Q: The target is the ribonuclease VapC from Devosia: MSGFLIDTNVVSETRKRNASPAAMDYLSRLESEHTYISVLTLGELRRGVVAKQATDKIMAAEFQSWLDDIEREYVGRTLTITAEIAHRWGEITSDRTRPVVDSLIAATAIVHGLTVVTRNVRDYQTLGIPVINPWN
The starting nanobody is: EVQLVESGGGLVQAGESLRLSCAASGSTSGIKSMGWYRQPPGKQREGVAAIFEDGEEEYAESVKGRFAISKANAKNTVYLQMNSLRPEDTAVYYCKVLHGTRFYWGQGTQVTVSS

Co-folded model of the target and the binder:
């Protein structure tokens, strides 16, 4: 096992008041140099910050500060969408229409030989990759 | 690993002042922001004020000009000076700290403003 690709919902758990103890404990046991995120996760998190600005500017500012720290922590471990990943994405989505972001994250995990850490195991089950749900 | 203890809440008359304090237990290294949220009766929790590691402050529009957030020299205690209090400021006030990439929350302290 060469490492872990941390999905957006797992990254987001670290900012919640009622964060799952199981998920936080699982994350605390991973070696940080073997954890990765997708550039797409940064986009999903930024979209959440922008949406929050309209309803709670204090929370949005703190979410932005948190996102800046996520980016800083994952410098060198944020995986981009390469041509190889795009080709693999085409292969694994050829059978039917799938949500684009989730399937690109799956293709990223396949190309890099990573285990996906996510709450939504079903989104990845049919794609032949290792998946862990730290919520149990 | 970070624990937060709020104090300074209570019952006051409209127009009066209160000062809330929140002490963080643990290391102050890695704290990116400290702040205050409140939950009015029957309503959702809302942000009140935050102070960031660069000293920048943010306030909800409803408290701007009346409330002031500050940090102690030790940098592990945050204060909320609440002036010109109104009945709509009645809420449970929660301290919040962003440490590294994780939020920590206090248990809350009640502020009640009577007219």
């Amino acid at each position: 096992m060469s490492g872990f690709l941390i999905d957006t919902n797992v990254v987001s758990e670290t900012r919640k008041r009622n964060a799952s103890p199981a998920a936080m404990d699982y994350l605390s046991r991973l070696e940080s140099e073997h954890t990765y995120i997708s550039v797409l996760t940064l986009g999903e998190l930024r979209r959440g910050v922008v949406a929050k600005q309209a309803t709670d500017k204090i929370m949005a500012a703190e979410f932005q500060s948190w996102l800046d720290d996520i980016e800083r922590e994952y410098v060198g471990r944020t995986l981009t969408i390469t041509a190889e990943i795009a080709h693999r994405w085409g292969e694994i989505t050829s059978d039917r229409t799938r949500p684009v972001v989730d399937s690109l994250i799956a293709a990223t995990a396949i190309v890099h030989g990573l285990t996906v850490v996510t709450r939504n195991v079903r989104d990845y089950q049919t794609l032949g990759i290792p998946v862990i749900n730290p919520w149990n | 690993e970070v624990q937060l203890v709020e104090s300074g809440g209570g019952l006051v008359q409209a127009g009066e002042s209160l000062r809330l304090s929140c002490a963080a237990s643990g290391s102050t290294s890695g704290i990116k922001s400290m702040g205050w949220y409140r939950q009015p009766p029957g309503k959702q929790r809302e942000g009140v004020a935050a102070i960031f590691e660069d000293g920048e402050e943010e306030y909800a529009e409803s408290v701007k000009g009346r409330f002031a957030i500050s940090k102690a020299n030790a940098k592990n205690t945050v204060y909320l000076q609440m002036n010109s209090l109104r009945p709509e400021d009645t809420a449970v006030y929660y301290c919040k700290v962003l440490h590294g990439t994780r939020f920590y929350w206090g248990q809350g302290t009640q502020v009640t403003v009577s007219s």
Where do they meet?

A: At a mostly helical site, comprising target residues Thr14 to Arg17, Met24, and much of the stretch from Asp56 to Glu73. The structures and binding effects described here all come from computation, not measurement. Both chains are numbered sequentially, without an antibody numbering scheme. Each trial edits the best design so far, and edits are kept only if they improve on it.

Q: The first trial pairs Phe52His in CDR2 with Thr101Val in CDR3. Phe52 rests against target Ala61 and Glu62. Thr101 touches target Asp69 and Ile70, and its backbone hydrogen-bonds to target Thr14 and Trp66. What happens?

A: The pair ranks worse. The variant cannot be placed reliably on the target, so neither edit can be singled out.

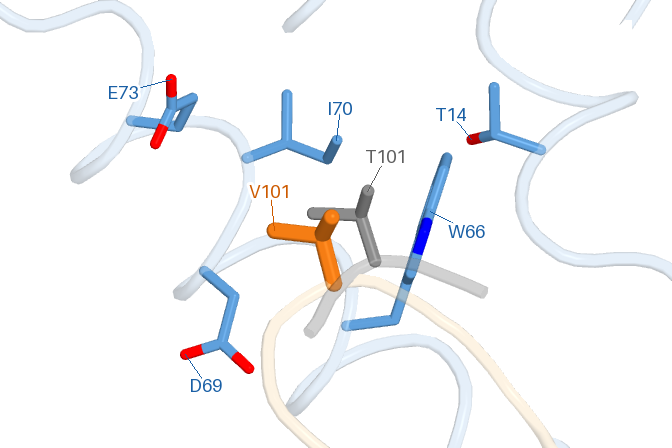
Thr101Val, with the old side chain gray, the new one orange, and target Thr14, Trp66, Asp69, Ile70 and Glu73 blue. Throughout, dashed lines are the polar contacts of just the one model drawn; the text follows the consensus of the predictions, so the two can differ.

Q: What about Glu58Leu in CDR2, where the glutamate only grazes target Lys57 and Ile58?

A: Predicted affinity increases, and Leu58 is carried forward. It makes just light contact with target Ile58 and Ala61, but a nonpolar side chain probably suits those neighbors better than a charge.

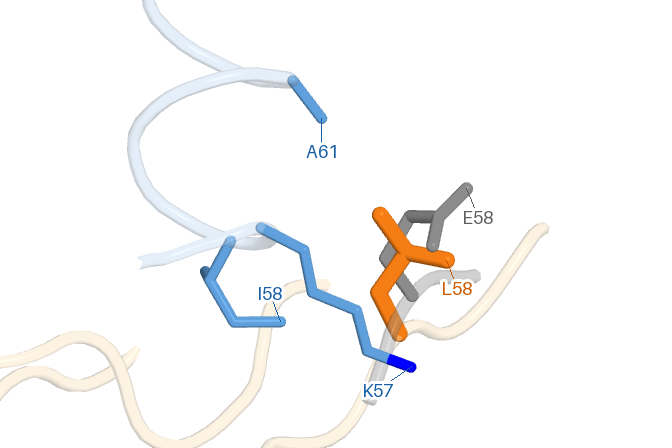
Glu58Leu beside target Lys57, Ile58 and Ala61.

Q: Next, Thr28Ile in CDR1 comes with Leu58Glu. Thr28 has no lasting target contact, while Leu58 brushes target Ile58 and Ala61.

A: Predicted binding is weaker, so Leu58 stays. Ile28 makes no lasting contact either, and Glu58 forms a salt bridge with target Lys57. Given the previous trial, losing the leucine is the likelier cause, and an exposed salt bridge seems a poor substitute.

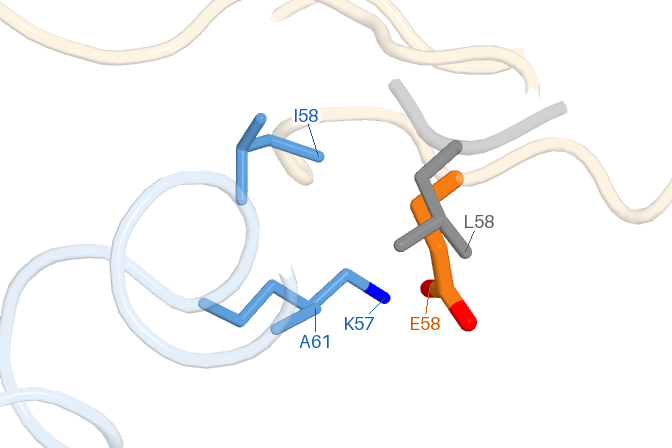
Leu58Glu near target Lys57, Ile58 and Ala61.

Q: How does Ser33Arg fare with Thr101Ile? Ser33, in CDR1, hydrogen-bonds to target Glu62, and Thr101 lies against target Asp69 and Ile70.

A: The combination is predicted to be very damaging. No dependable binding arrangement emerges, leaving no contacts to explain the loss or divide it between the edits.

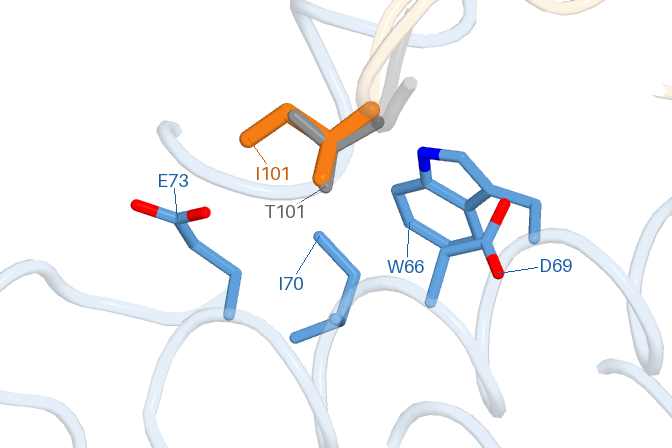
Thr101Ile with target Trp66, Asp69, Ile70 and Glu73.

Q: Tyr59, in CDR2, hydrogen-bonds through its backbone to target Lys57. What does Tyr59Trp do?

A: It is predicted to be tolerated, without gain, so Tyr59 remains. Trp59 loses that bond and only skims target Ile58, while the binder's Ala50 loses contact with target Glu62. These contacts appear to contribute little.

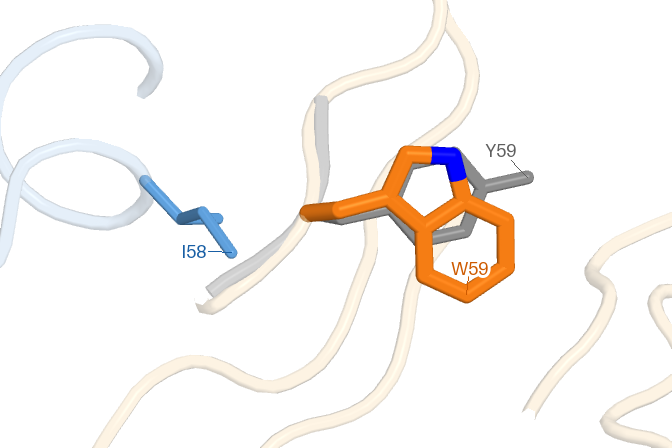
Tyr59Trp beside target Ile58.

Q: And Phe103Ile in CDR3? The ring sits among target Arg15, Glu62, Phe63 and Trp66, and the backbone hydrogen-bonds to that of target Thr14.

A: This ranks far worse. The variant's placement is uncertain, but a shorter, branched side chain plausibly cannot fill the space that the flat ring occupies.

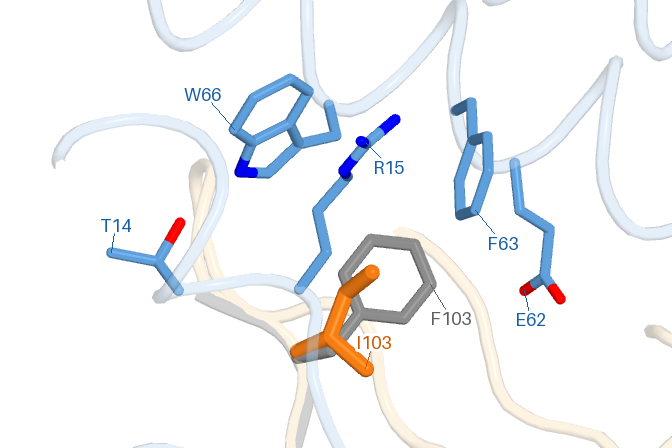
Phe103Ile, laid onto the earlier design's pose, with target Thr14, Arg15, Glu62, Phe63 and Trp66.

Q: Phe52 leans on target Ala61 and Glu62. What comes of Phe52Trp?

A: It is predicted to boost binding and joins Leu58 in the best design so far. Trp52 keeps those contacts and reaches target Ser65, so the larger ring probably helps by covering more of the helix. Elsewhere, the binder's Tyr37 gains contact with target Ile58, while its Arg45 and Ala50 stop pressing against target Arg17 and Glu62, respectively.

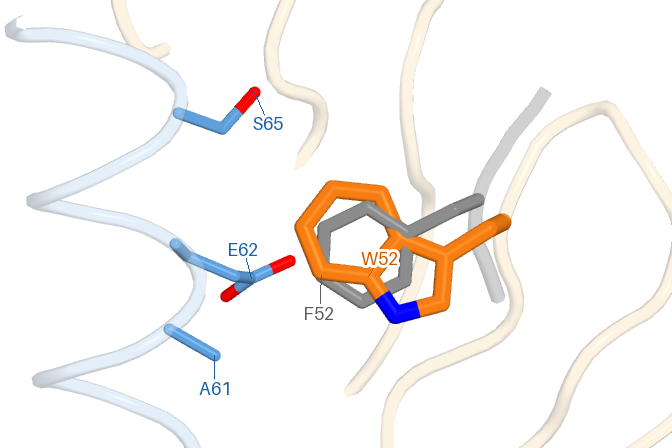
Phe52Trp against target Ala61, Glu62 and Ser65.

Q: What about Ser33Ile, at the serine that hydrogen-bonds to target Glu62?

A: Predicted affinity decreases. Ile33 touches target Glu62 but cannot hydrogen-bond to it, likely leaving the carboxylate less well satisfied. The binder's Trp52 trades close packing with target Ser65 for a hydrogen bond, and its Trp105 loses a bond to the backbone of target Arg15.

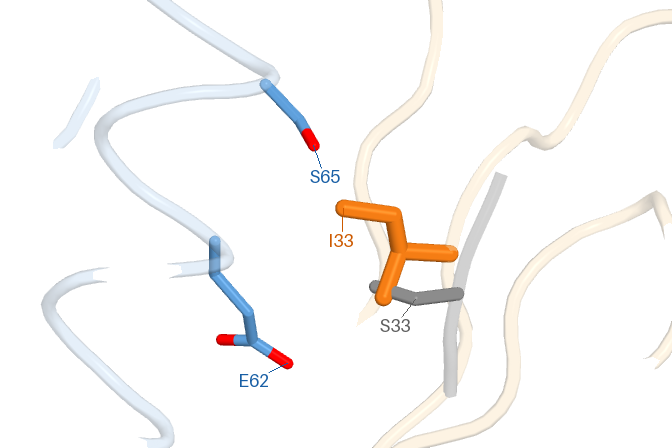
Ser33Ile near target Glu62 and Ser65.

Q: Now Ser33Leu comes with Leu58Val. Ser33 bonds to target Glu62, and Leu58 currently lies against target Lys57 and Ile58.

A: Predicted binding is much weaker. Leu33 meets target Glu62 without a hydrogen bond, and Val58 reaches only target Ile58. The binder's Glu61 also loses its salt bridge to target Lys57. The result fits a need for a small polar residue at position 33, though either edit may contribute.

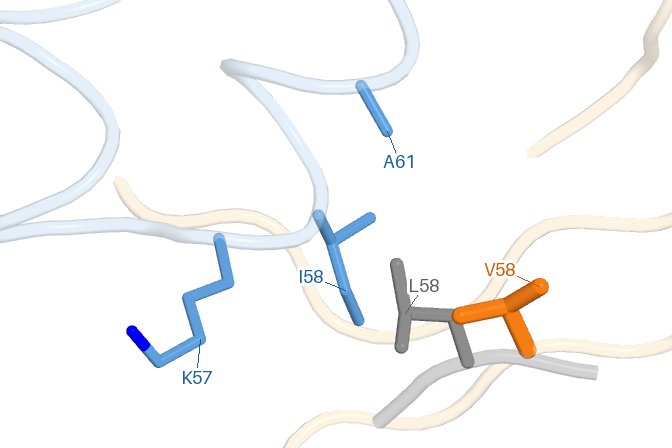
Leu58Val beside target Lys57, Ile58 and Ala61.

Q: Gly100, in CDR3, has only glancing contact with target Asp69. How does Gly100Ser compare?

A: It ranks about the same and is not kept. The serine is just as loosely engaged with target Asp69, suggesting that it adds nothing useful.

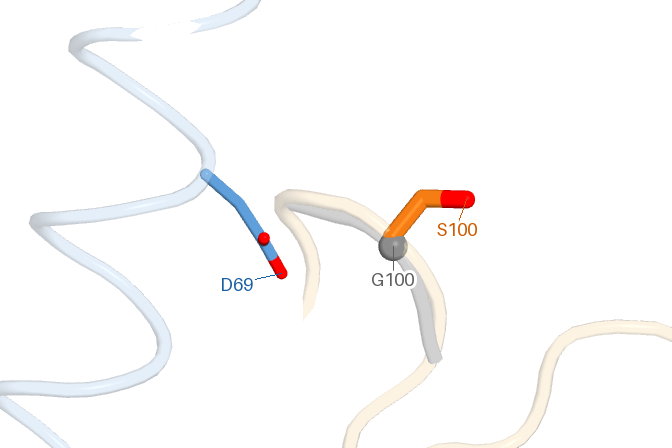
Gly100Ser near target Asp69.

Q: The next trial combines Lys32His in CDR1 with Lys96Tyr in CDR3. Lys32 hydrogen-bonds to target Ser65 and forms a salt bridge with target Asp69, but lies near the like-charged target Arg72. Lys96 forms a salt bridge with target Glu62.

A: Together they are predicted to be advantageous, and both are carried forward. His32 contacts target Ser65 and hydrogen-bonds to target Asp69. Tyr96 lies against target Met59 and hydrogen-bonds to target Glu62. The binder's Tyr37 leaves target Ile58, Met59 and Glu62 to bond with target Arg17, and its Trp52 gains a bond to target Ser65. Rings that both pack and hydrogen-bond may suit this surface better than flexible lysines, and repulsion from target Arg72 may ease, but neither edit can be credited alone.

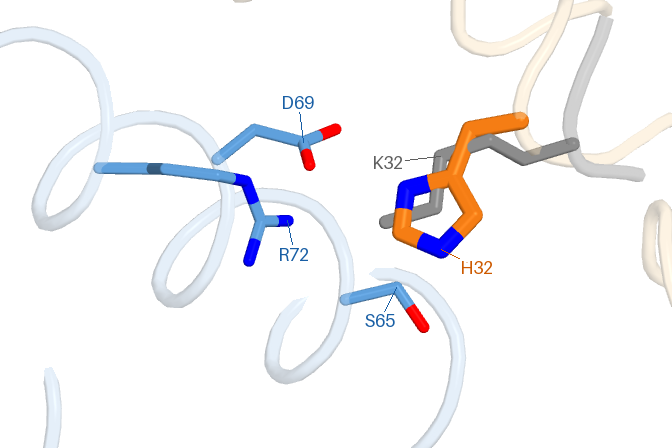
Lys32His with target Ser65, Asp69 and Arg72.

Q: Ala50, in CDR2, is again touching target Glu62. What does Ala50Leu change?

A: Predicted affinity holds about level, so Ala50 stays. Leu50 adds contact with target Ile58, but the binder's Trp52 loses contact with target Glu62, and the two changes may cancel.

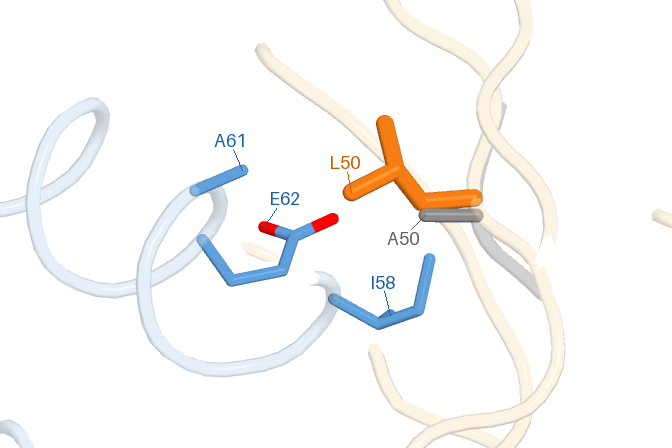
Ala50Leu near target Ile58, Ala61 and Glu62.

Q: His32 rests on target Ser65 and bonds to target Asp69. What follows from His32Asp?

A: The edit is predicted to diminish binding sharply. The nanobody adopts a different pose, in which Asp32 has no stable target contact. Repulsion between the new carboxylate and target Asp69 is a likely cause.

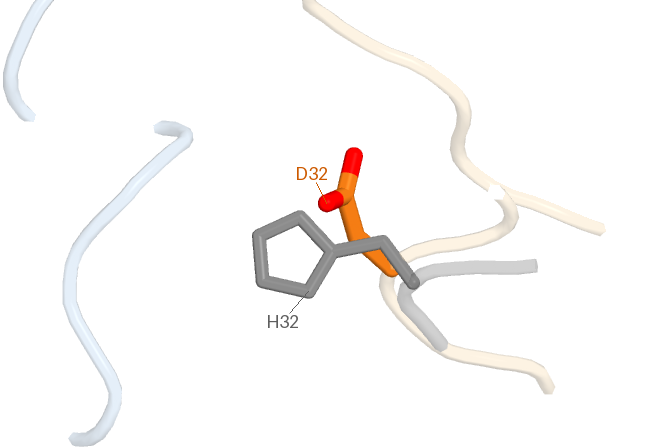
His32Asp, with the old binder laid onto the new pose and no target residue close enough to draw.

Q: What about His32Gln with Thr101Ile? His32 engages target Ser65 and Asp69, and Thr101 now touches target Asp69, Ile70 and Glu73.

A: This pair ranks far worse. Gln32 keeps a hydrogen bond to target Asp69 but lacks the ring's packing, while Ile101 retains the threonine's contacts. The missing ring could matter, as could a greasy side chain between acidic residues, but the trial cannot separate them.

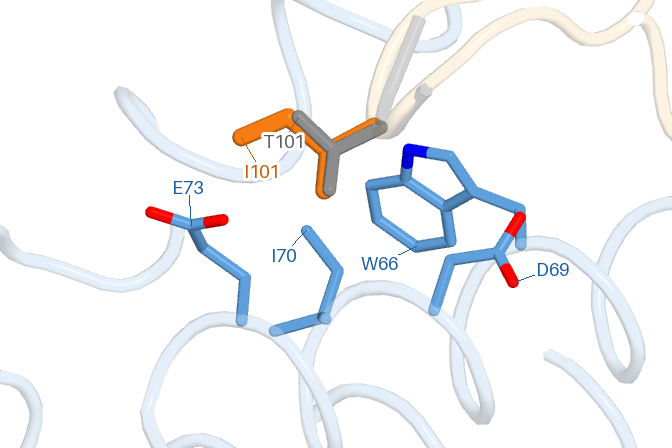
Thr101Ile among target Trp66, Asp69, Ile70 and Glu73.

Q: How does Gly100Tyr do, at the glycine that grazes target Asp69?

A: It is predicted to be tolerated but no better, so the glycine remains. Tyr100 hydrogen-bonds to target Glu73, while the binder's His32 loses contact with target Ser65. This position seems to have room to spare but little to offer.

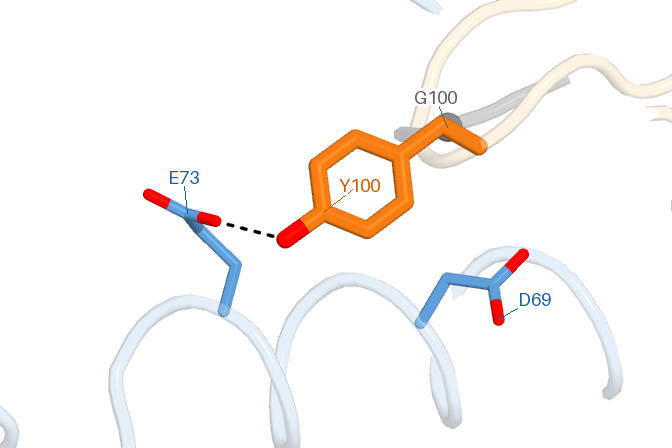
Gly100Tyr with target Asp69 and Glu73.

Q: Leu98, in CDR3, nestles against target Ser65 and Trp66. What is the effect of Leu98Ile?

A: Predicted affinity decreases steeply. Ile98 contacts target Glu62 instead. The binder's His32 and Trp52 lose interactions with target Ser65, and its Arg102 leaves target Thr14. Although the two side chains are isomers, branching nearer the backbone apparently spoils the fit and unsettles the neighbors.

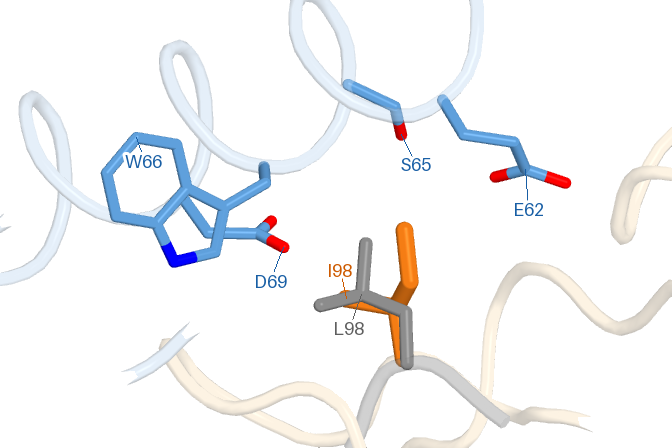
Leu98Ile near target Glu62, Ser65, Trp66 and Asp69.

Q: And Thr101Arg, where the threonine meets target Asp69, Ile70 and Glu73?

A: It ranks worse. Arg101 keeps those contacts and the backbone hydrogen bonds, and adds a salt bridge with target Glu73. However, the binder's His32 loses touch with target Ser65, and its Tyr37 loses the bond to target Arg17. The long side chain may cost more in fit than its charge returns.

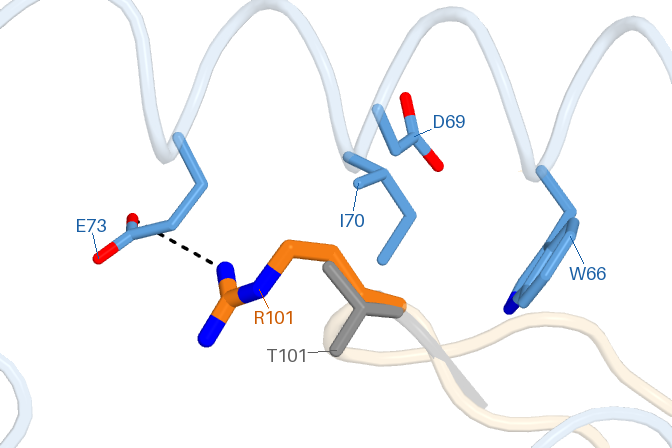
Thr101Arg with target Trp66, Asp69, Ile70 and Glu73.

Q: Phe103 is surrounded by target Arg15, Glu62, Phe63 and Trp66. What happens with Phe103Tyr?

A: The edit is predicted to be highly damaging. Tyr103 gains hydrogen bonding to target Glu62 but loses contact with target Phe63, and the binder's Tyr96 comes away from target Met59. Together with the isoleucine result, this suggests a snug pocket that wants a plain aromatic ring and has no room for a hydroxyl.

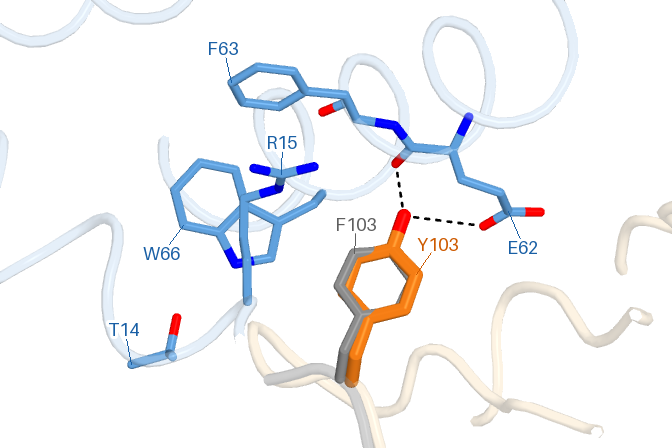
Phe103Tyr among target Thr14, Arg15, Glu62, Phe63 and Trp66.

Q: Which design comes out best overall?

A: The one carrying Lys32His, Phe52Trp, Glu58Leu and Lys96Tyr. It ranks far better than the start, and its interface is predicted with confidence.
Its sequence is: EVQLVESGGGLVQAGESLRLSCAASGSTSGIHSMGWYRQPPGKQREGVAAIWEDGEELYAESVKGRFAISKANAKNTVYLQMNSLRPEDTAVYYCYVLHGTRFYWGQGTQVTVSS

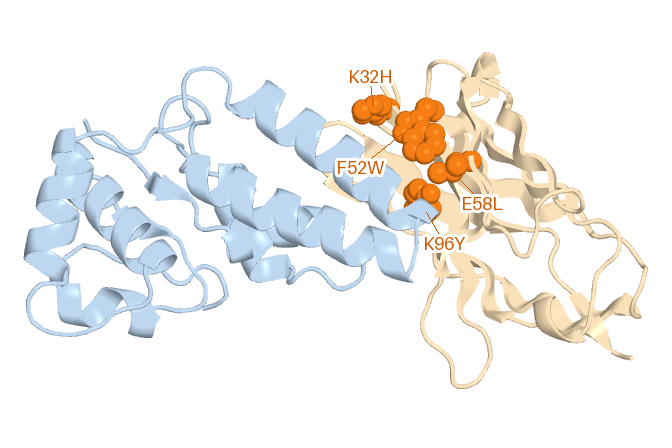
The final complex, with the target pale blue, the binder pale orange, and side chains that differ from the start as orange spheres.

Q: What does this target want from a binder?

A: The predictions favor a closely fitted CDR3, with Phe103 beside target Phe63 and Trp66, Leu98 against target Ser65 and Trp66, and the compact, polar Thr101 near target Asp69, Ile70 and Glu73. Along the same helix, they favor the small hydrogen-bonding Ser33 at target Glu62, the broad ring of Trp52 over target Ala61 to Ser65, and the nonpolar Leu58 beside target Ile58. His32 and Tyr96 are favored as a pair, combining packing with hydrogen bonds to target Asp69 and Glu62, respectively. Binder positions 50, 59 and 100 accept the larger residues tried, without predicted benefit.

The predictions argue against a negative charge at binder position 32, bulky nonpolar residues at 33, and even conservative swaps at 98 and 103. They also caution against trading fit for an extra salt bridge or hydrogen bond, since Glu58, Arg101 and Tyr103 each supply one in a design that ranks worse.